Student: The target is a thioredoxin-like fold domain-containing protein from Rhodocyclales, possibly just one domain: MVRKVAAILACVPMALSAAPPMQPKAMETLPQATNLARDAATMREKRMPMLVLYSQHGCHFCATARSYLAPMAAAEIRGRHVLFRQIDIDSDAGLVDFSGTQSSHRAVAKAQKASFTPTVRLFDADGRAIGEDIVGLRLEDFYGLYVDNAIAQARRHMGASD

The starting design is a 90-residue minibinder: NMTRADIVFNESVAKLKQLIAKLARGELKDEDIEKFMDEVARQFKKNGVVEADAINILLILGAQYDLKYGEGAFEFEKRLKIIEEIFAEN

Predicted starting complex, target first:
Amino acid sequence: MVRKVAAILACVPMALSAAPPMQPKAMETLPQATNLARDAATMREKRMPMLVLYSQHGCHFCATARSYLAPMAAAEIRGRHVLFRQIDIDSDAGLVDFSGTQSSHRAVAKAQKASFTPTVRLFDADGRAIGEDIVGLRLEDFYGLYVDNAIAQARRHMGASD
Amino acid sequence: NMTRADIVFNESVAKLKQLIAKLARGELKDEDIEKFMDEVARQFKKNGVVEADAINILLILGAQYDLKYGEGAFEFEKRLKIIEEIFAEN
């Protein structure tokens, strides 16, 4: 699990100076996943992928990831391009999985082999991962670009027009 | 304002920066490095820093070190194992 983090260590082009999160409290979270099977039906209907942020409580860099992702999710409130969901890997809150089976956030994340936070993964309507995970936040200045590229790839996979 | 987590972050980052500075000056033997990383990882755990955040700090600092001294110079996998072992302890 944690070994995937090591594979991401790449060239860092700029000084490491993080700006404070600009996001107000109302934009601190993404919509939590509650029913992935129902979400999948929407994804098929609208030909759109799902973006999952895997998070956990007390995770400093998860909050940083949300500061980039939450504005994107708010812009998608009309549901035209990407469905945004959060899964908390440390939570026993209920979650119906892609197969329609009642489960929990913790159990679904474990089954999906998503143990490191923050992690972003794109899914098609069959619950299959699209492309590579975006793991960690080592290149914060490029995080938005990585997410935009992953979304574009996932939308092409779903046959969505720009 | 600053939370306990924020204070722990700053202290942990400062300690890691101190280690990196000593490595860059060649002041440490391998056994000294392992002992120091063990102490730092235990400080992270004691102070309530989640493992994921500790690893992200290591990723950020290791990337900066490698940018300056060459790819792989920080030996990220070696340092990561210490964090993983300490956090795996009860």
């Amino acid at each position: 699990m944690v070994r995937k983090v090591a594979a991401i260590l790449a060239c860092v082009p700029m000084a490491l100076s993080a700006a404070p999160p600009m996001q107000p409290k109302a934009m601190e979270t993404l919509p939590q996943a509650t029913n992935l099977a129902r979400d999948a039906a929407t994804m098929r209907e609208k030909r759109m992928p799902m973006l999952v942020l895997y998070s956990q409580h007390g995770c400093h860099f998860c909050a940083t990831a949300r500061s980039y992702l939450a504005p994107m999710a708010a812009a998608e409130i009309r549901g035209r391009h990407v469905l945004f969901r959060q899964i908390d890997i440390d939570s026993d809150a209920g979650l119906v999985d892609f197969s329609g089976t009642q489960s929990s956030h913790r159990a679904v994340a474990k089954a999906q082999k998503a143990s490191f936070t923050p992690t972003v993964r794109l899914f098609d309507a069959d619950g299959r991962a699209i492309g590579e995970d975006i793991v960690g936040l080592r290149l914060e200045d490029f995080y938005g670009l990585y997410v935009d590229n992953a979304i574009a790839q996932a939308r092409r996979h779903m046959g969505a027009s720009d | 304002n600053m939370t306990r987590a924020d204070i722990v972050f700053n202290e942990s980052v400062a300690k890691l920066k101190q280690l990196i500075a000593k490595l860059a000056r060649g002041e440490l033997k391998d056994e000294d490095i392992e002992k120091f990383m063990d102490e730092v990882a235990r400080q992270f755990k004691k102070n309530g820093v989640v493992e994921a955040d500790a690893i992200n700090i290591l990723l950020i600092l290791g990337a900066q070190y490698d940018l300056k001294y060459g790819e792989g110079a920080f030996e990220f996998e070696k340092r990561l194992k210490i964090i993983e072992e300490i956090f795996a302890e009860n």

Where do they meet?

Tutor: Mainly around the target's Gly58, Cys59, His60 and Phe61, plus its loop residue Phe116. The binder approaches with helix 3, the preceding loop and Phe9 of helix 1. Helices 3 and 4 also touch the target's N-terminal stretch. All structures and outcomes here come from computation, not measurement.

Student: What does A52G do to the binder?

Tutor: It is predicted to destabilize the complex greatly. Ala52, in helix 3, rests against the target's Phe116, and the variant has no reliable pose. Glycine probably costs both that contact and some helix stability.

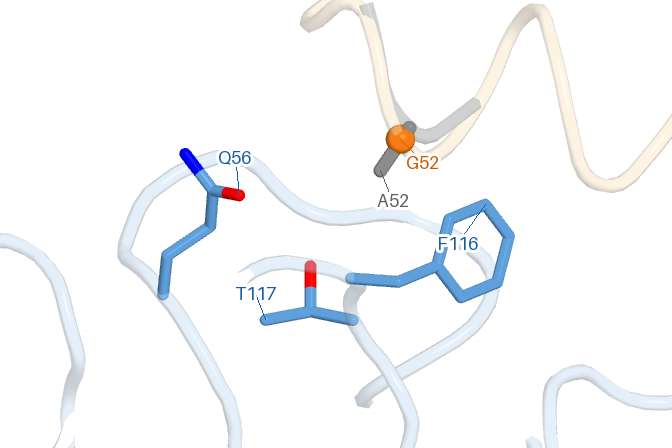
A52G near target Gln56, Phe116 and Thr117, with the old side chain gray, the new orange and target residues blue. Here and below, any dashes link polar atoms that lie close in one sampled model; some don't hold up in repeat predictions, and the text doesn't count them.

Student: And A52F?

Tutor: That variant is far inferior by the score, also without a dependable pose. The space beside the target's Phe116 may be too tight for an aromatic ring.

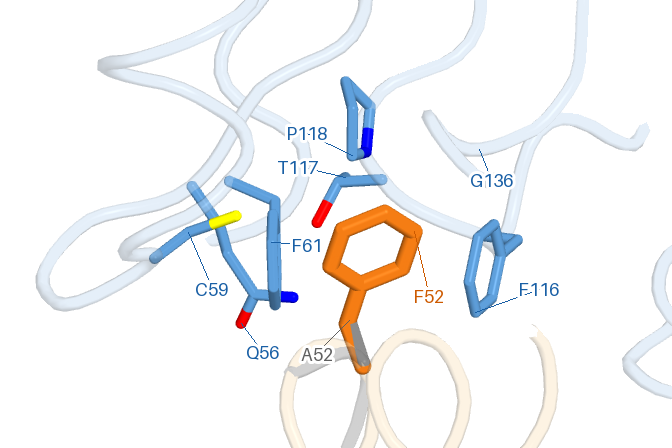
A52F laid onto the earlier pose, near target Phe61, Phe116 and Thr117.

Student: What about N56P?

Tutor: A large destabilization is predicted. The binder's Asn56 lies against target Phe61 and Phe116, while the variant's placement is uncertain. Proline lacks a backbone NH and likely distorts helix 3.

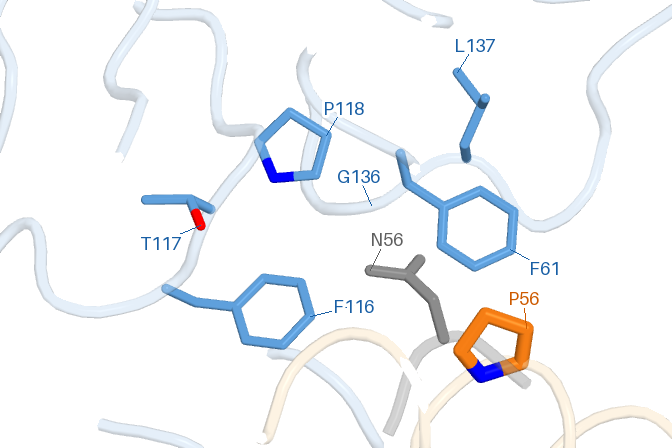
N56P laid onto the earlier pose, near target Phe61, Phe116 and Leu137.

Student: How does D66V fare?

Tutor: By the score it is far inferior, with no trustworthy pose. Asp66, in the binder's helix 3, has no steady target contact, so contacts don't explain this. Perhaps valine disturbs the binder's own fold.

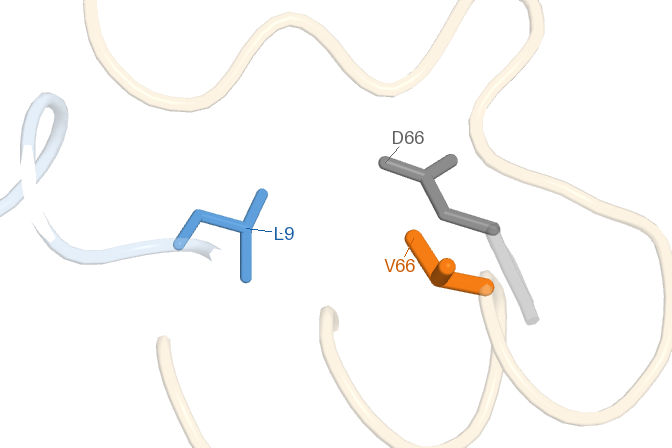
D66V laid onto the earlier pose, near target Leu9.

Student: And F9Q?

Tutor: It is predicted to destabilize the complex severely. The binder's Phe9 sits against target His60 and Phe61, and with glutamine no convincing pose emerges. A flexible, polar side chain is probably a poor substitute among those rings.

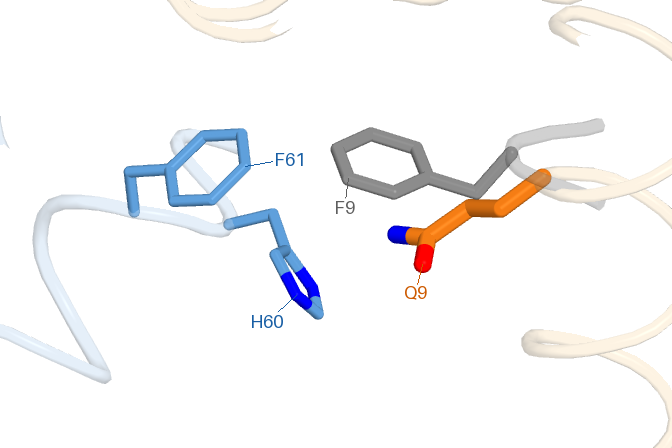
F9Q laid onto the earlier pose, near target His60 and Phe61.

Student: What happens with V50I?

Tutor: This variant is superior by the score and becomes the running best. Val50, in the binder's loop, touches target Gly58 and Cys59. Isoleucine keeps both and also reaches Gln56, which may help in this pose.

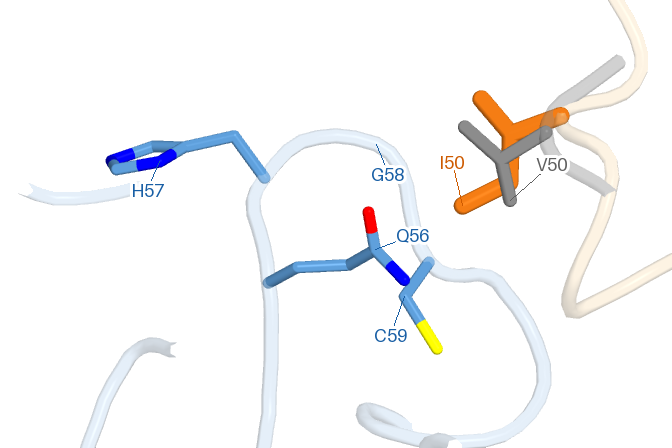
V50I near target Gln56, Gly58 and Cys59.

Student: What does A52S do on top of that?

Tutor: It is predicted to stabilize the complex, and is carried forward. In the running best, Ala52 only grazes target Gln56, Phe116 and Thr117. Serine lies against Phe116 and hydrogen-bonds to Gln56 and to Thr117, including its backbone. The pose shifts, and the binder's Asn56 loses its Phe116 contact and its own bond to the Thr117 backbone. A hydroxyl with little added bulk seems to suit this polar spot.

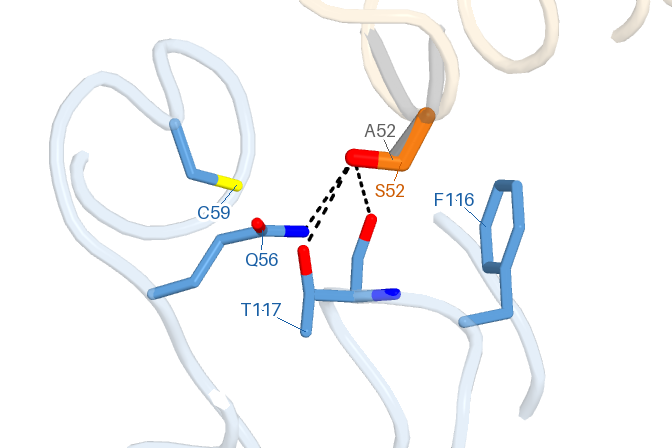
A52S near target Gln56, Phe116 and Thr117, with the old binder laid onto the new pose.

Student: And I50V, from there?

Tutor: The result is superior by the score, so valine returns to the running best. Both side chains now touch target Gln56 and Cys59, and the binder's Ser52 loses its bond to Gln56, so contacts don't explain the gain. The preference at 50 may depend on the surrounding pose.

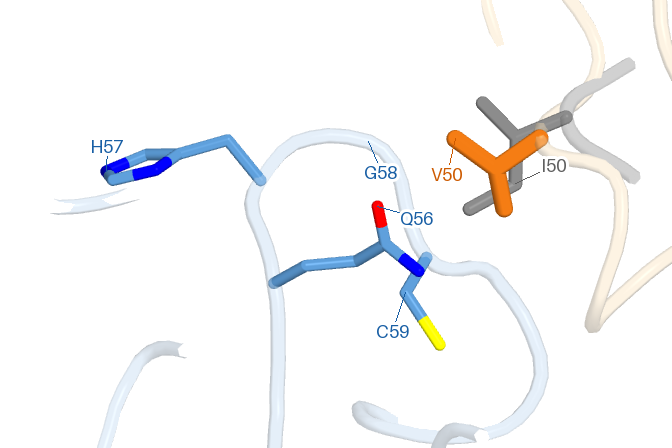
I50V near target Gln56, Gly58 and Cys59.

Student: How about S52T?

Tutor: It is predicted to destabilize the complex, so serine stays. Threonine keeps the contact with target Phe116 and the bond to Thr117's backbone, and adds bonds to the Gln56 and Thr117 side chains, though it no longer nestles against Thr117. Extra hydrogen bonds guarantee nothing: the branched side chain may fit this cramped helical position less well.

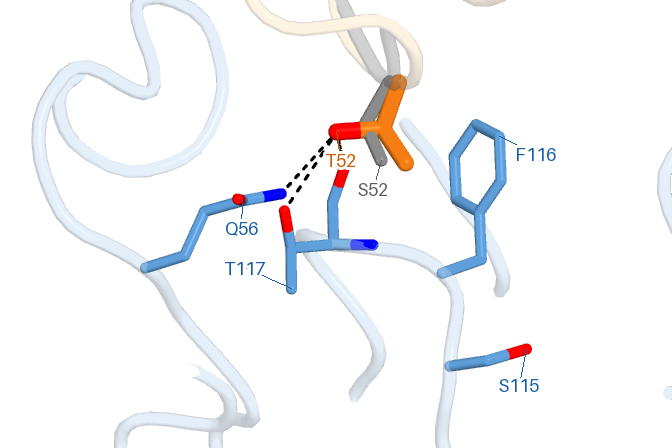
S52T near target Gln56, Phe116 and Thr117, with the old binder laid onto the new pose.

Student: What about Q64H?

Tutor: It is far superior by the score and becomes the running best. Gln64, further along helix 3, has no steady target contact, whereas histidine lies against target Leu139. The pose shifts too: the binder's Asp6 hydrogen-bonds to His60, Val50 touches Gly58, and Ser52 regains its bond to Gln56 while losing its packing against Thr117. The ring on leucine and the resettled interface may both contribute.

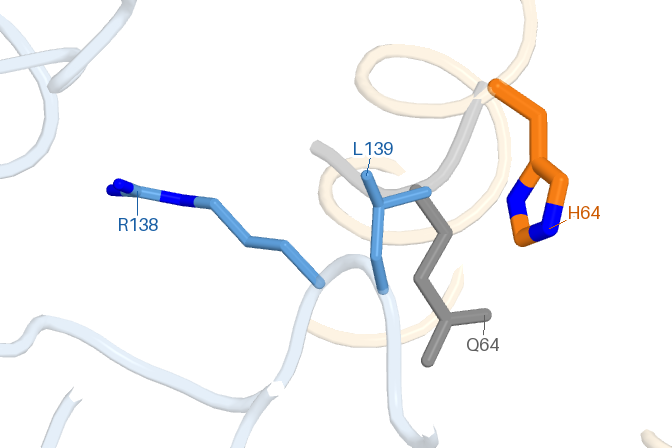
Q64H near target Arg138 and Leu139, with the old binder laid onto the new pose.

Student: And E84K?

Tutor: The score is about level, and the running best stands. In this pose, neither residue at this helix 4 position steadily touches the target, which may be why reversing the charge matters so little.

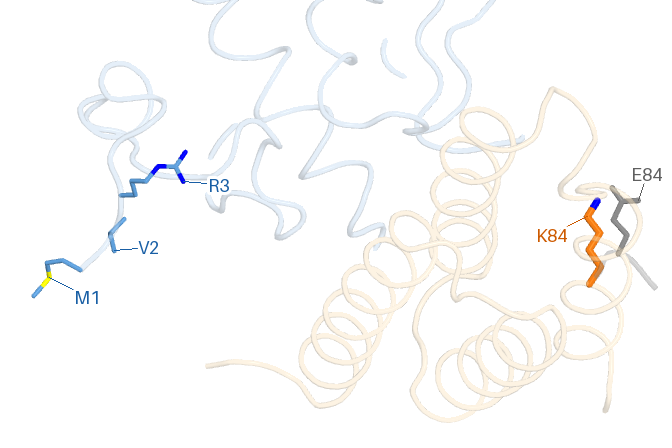
E84K near target Met1, Val2 and Arg3.

Student: What does V40T do?

Tutor: Predicted stability is essentially unchanged, so the edit is not kept. Position 40 is in the binder's helix 2, away from the target, and threonine has much the same shape as valine.

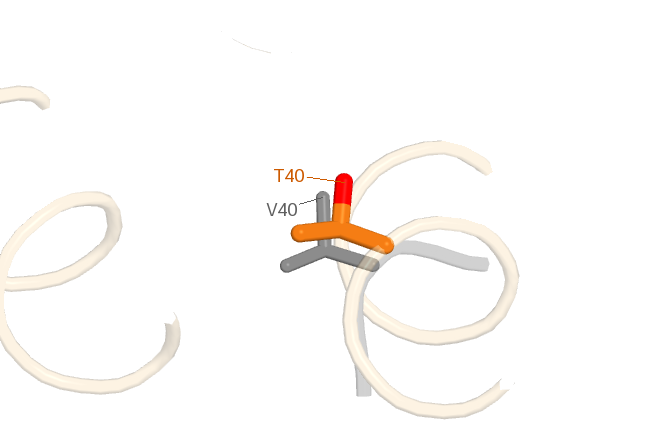
V40T, with no target residue close enough to draw.

Student: What about V50I in the present design?

Tutor: It roughly ties by the score, and valine stays. Both residues touch target Gln56, Gly58 and Cys59, so isoleucine reaches nothing new, while the binder's Ser52 loses its bond to Gln56. Neither side chain is consistently preferred.

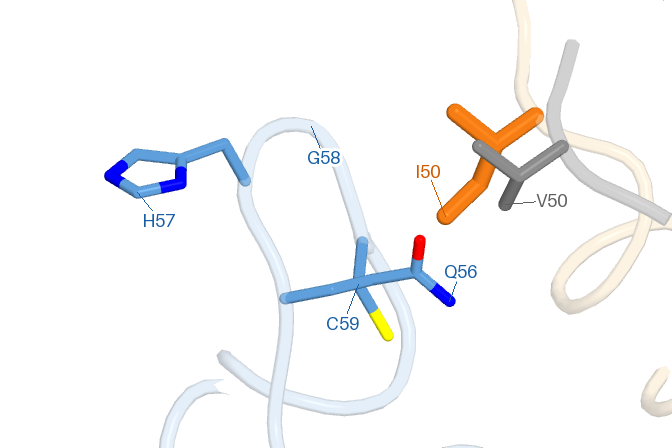
V50I near target Gln56, Gly58 and Cys59.

Student: And D53Q?

Tutor: This edit is predicted to destabilize the complex sharply. Asp53, in helix 3, sits against target Cys59, His60 and Phe61, hydrogen-bonding to the backbone of the latter two and to His60's side chain. Glutamine keeps those backbone bonds and adds one to Thr117, but loses the packing and side-chain bond with His60. The binder's Val50 also leaves Gly58 and Cys59, and Ser52 loses its Gln56 bond, although Glu77 now touches target Ala6. A short, negative side chain probably suits the exposed NH groups at the start of this target helix better than a longer, neutral one.

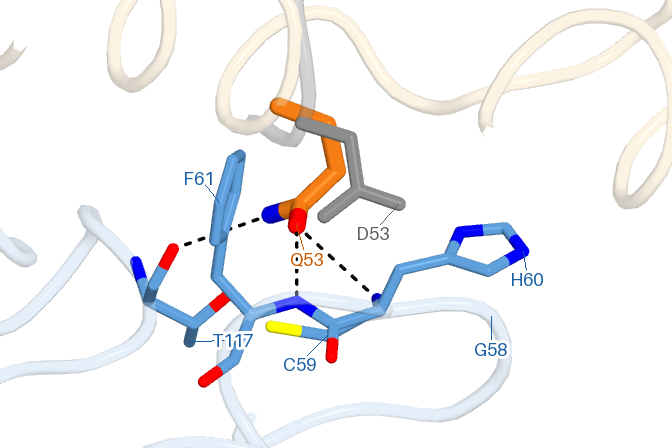
D53Q near target Cys59, His60, Phe61 and Thr117.

Student: How does H64Y fare?

Tutor: It is predicted to leave stability about the same, so histidine stays. Tyrosine also lies against target Leu139, suggesting that either flat ring can serve.

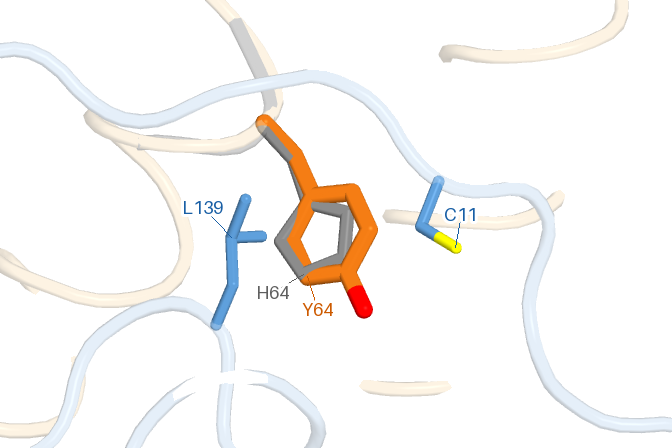
H64Y near target Cys11 and Leu139, with the old binder laid onto the new pose.

Student: Which design is best overall?

Tutor: The one carrying A52S/Q64H, with valine back at 50. It is far superior to the start by the score, and its interface is confidently predicted: NMTRADIVFNESVAKLKQLIAKLARGELKDEDIEKFMDEVARQFKKNGVVESDAINILLILGAHYDLKYGEGAFEFEKRLKIIEEIFAEN

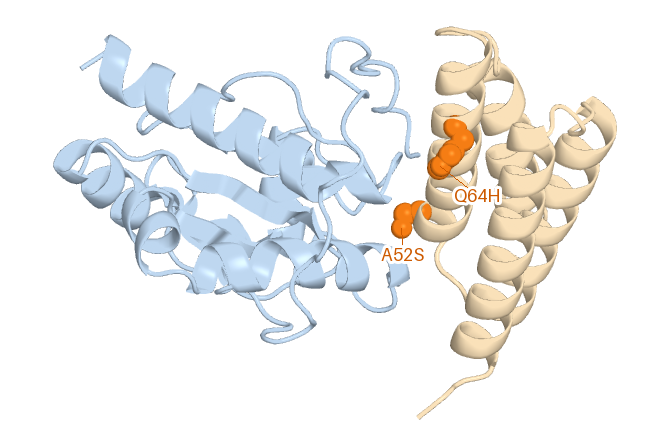
The final complex, target pale blue and binder pale orange, with side chains that differ from the start as orange spheres.

Student: So what does this target want from a binder?

Tutor: The predictions favor a helix running past the target's Phe61 and Phe116 toward Arg138 and Leu139. On the binder, they favor a short acidic side chain at 53 for the His60 and Phe61 backbone, an aromatic at 9 against those residues, and a small hydroxyl at 52 for Gln56 and Thr117. Position 64 does well with histidine or tyrosine against Leu139, and position 50 with valine or isoleucine beside Cys59.

The binder's Asn56 touches both target phenylalanines and bonds to the Leu137 backbone. Ile55, Ile57, Leu59, Ile60, Ala63 and Leu67 add nonpolar contacts, and Asp6 bonds to target His60, though no variant tests these seven.

The predictions argue against glycine, phenylalanine or threonine at 52, glutamine at 9 or 53, and proline at 56. They also disfavor valine at 66, even though the aspartate there makes no steady contact with the target.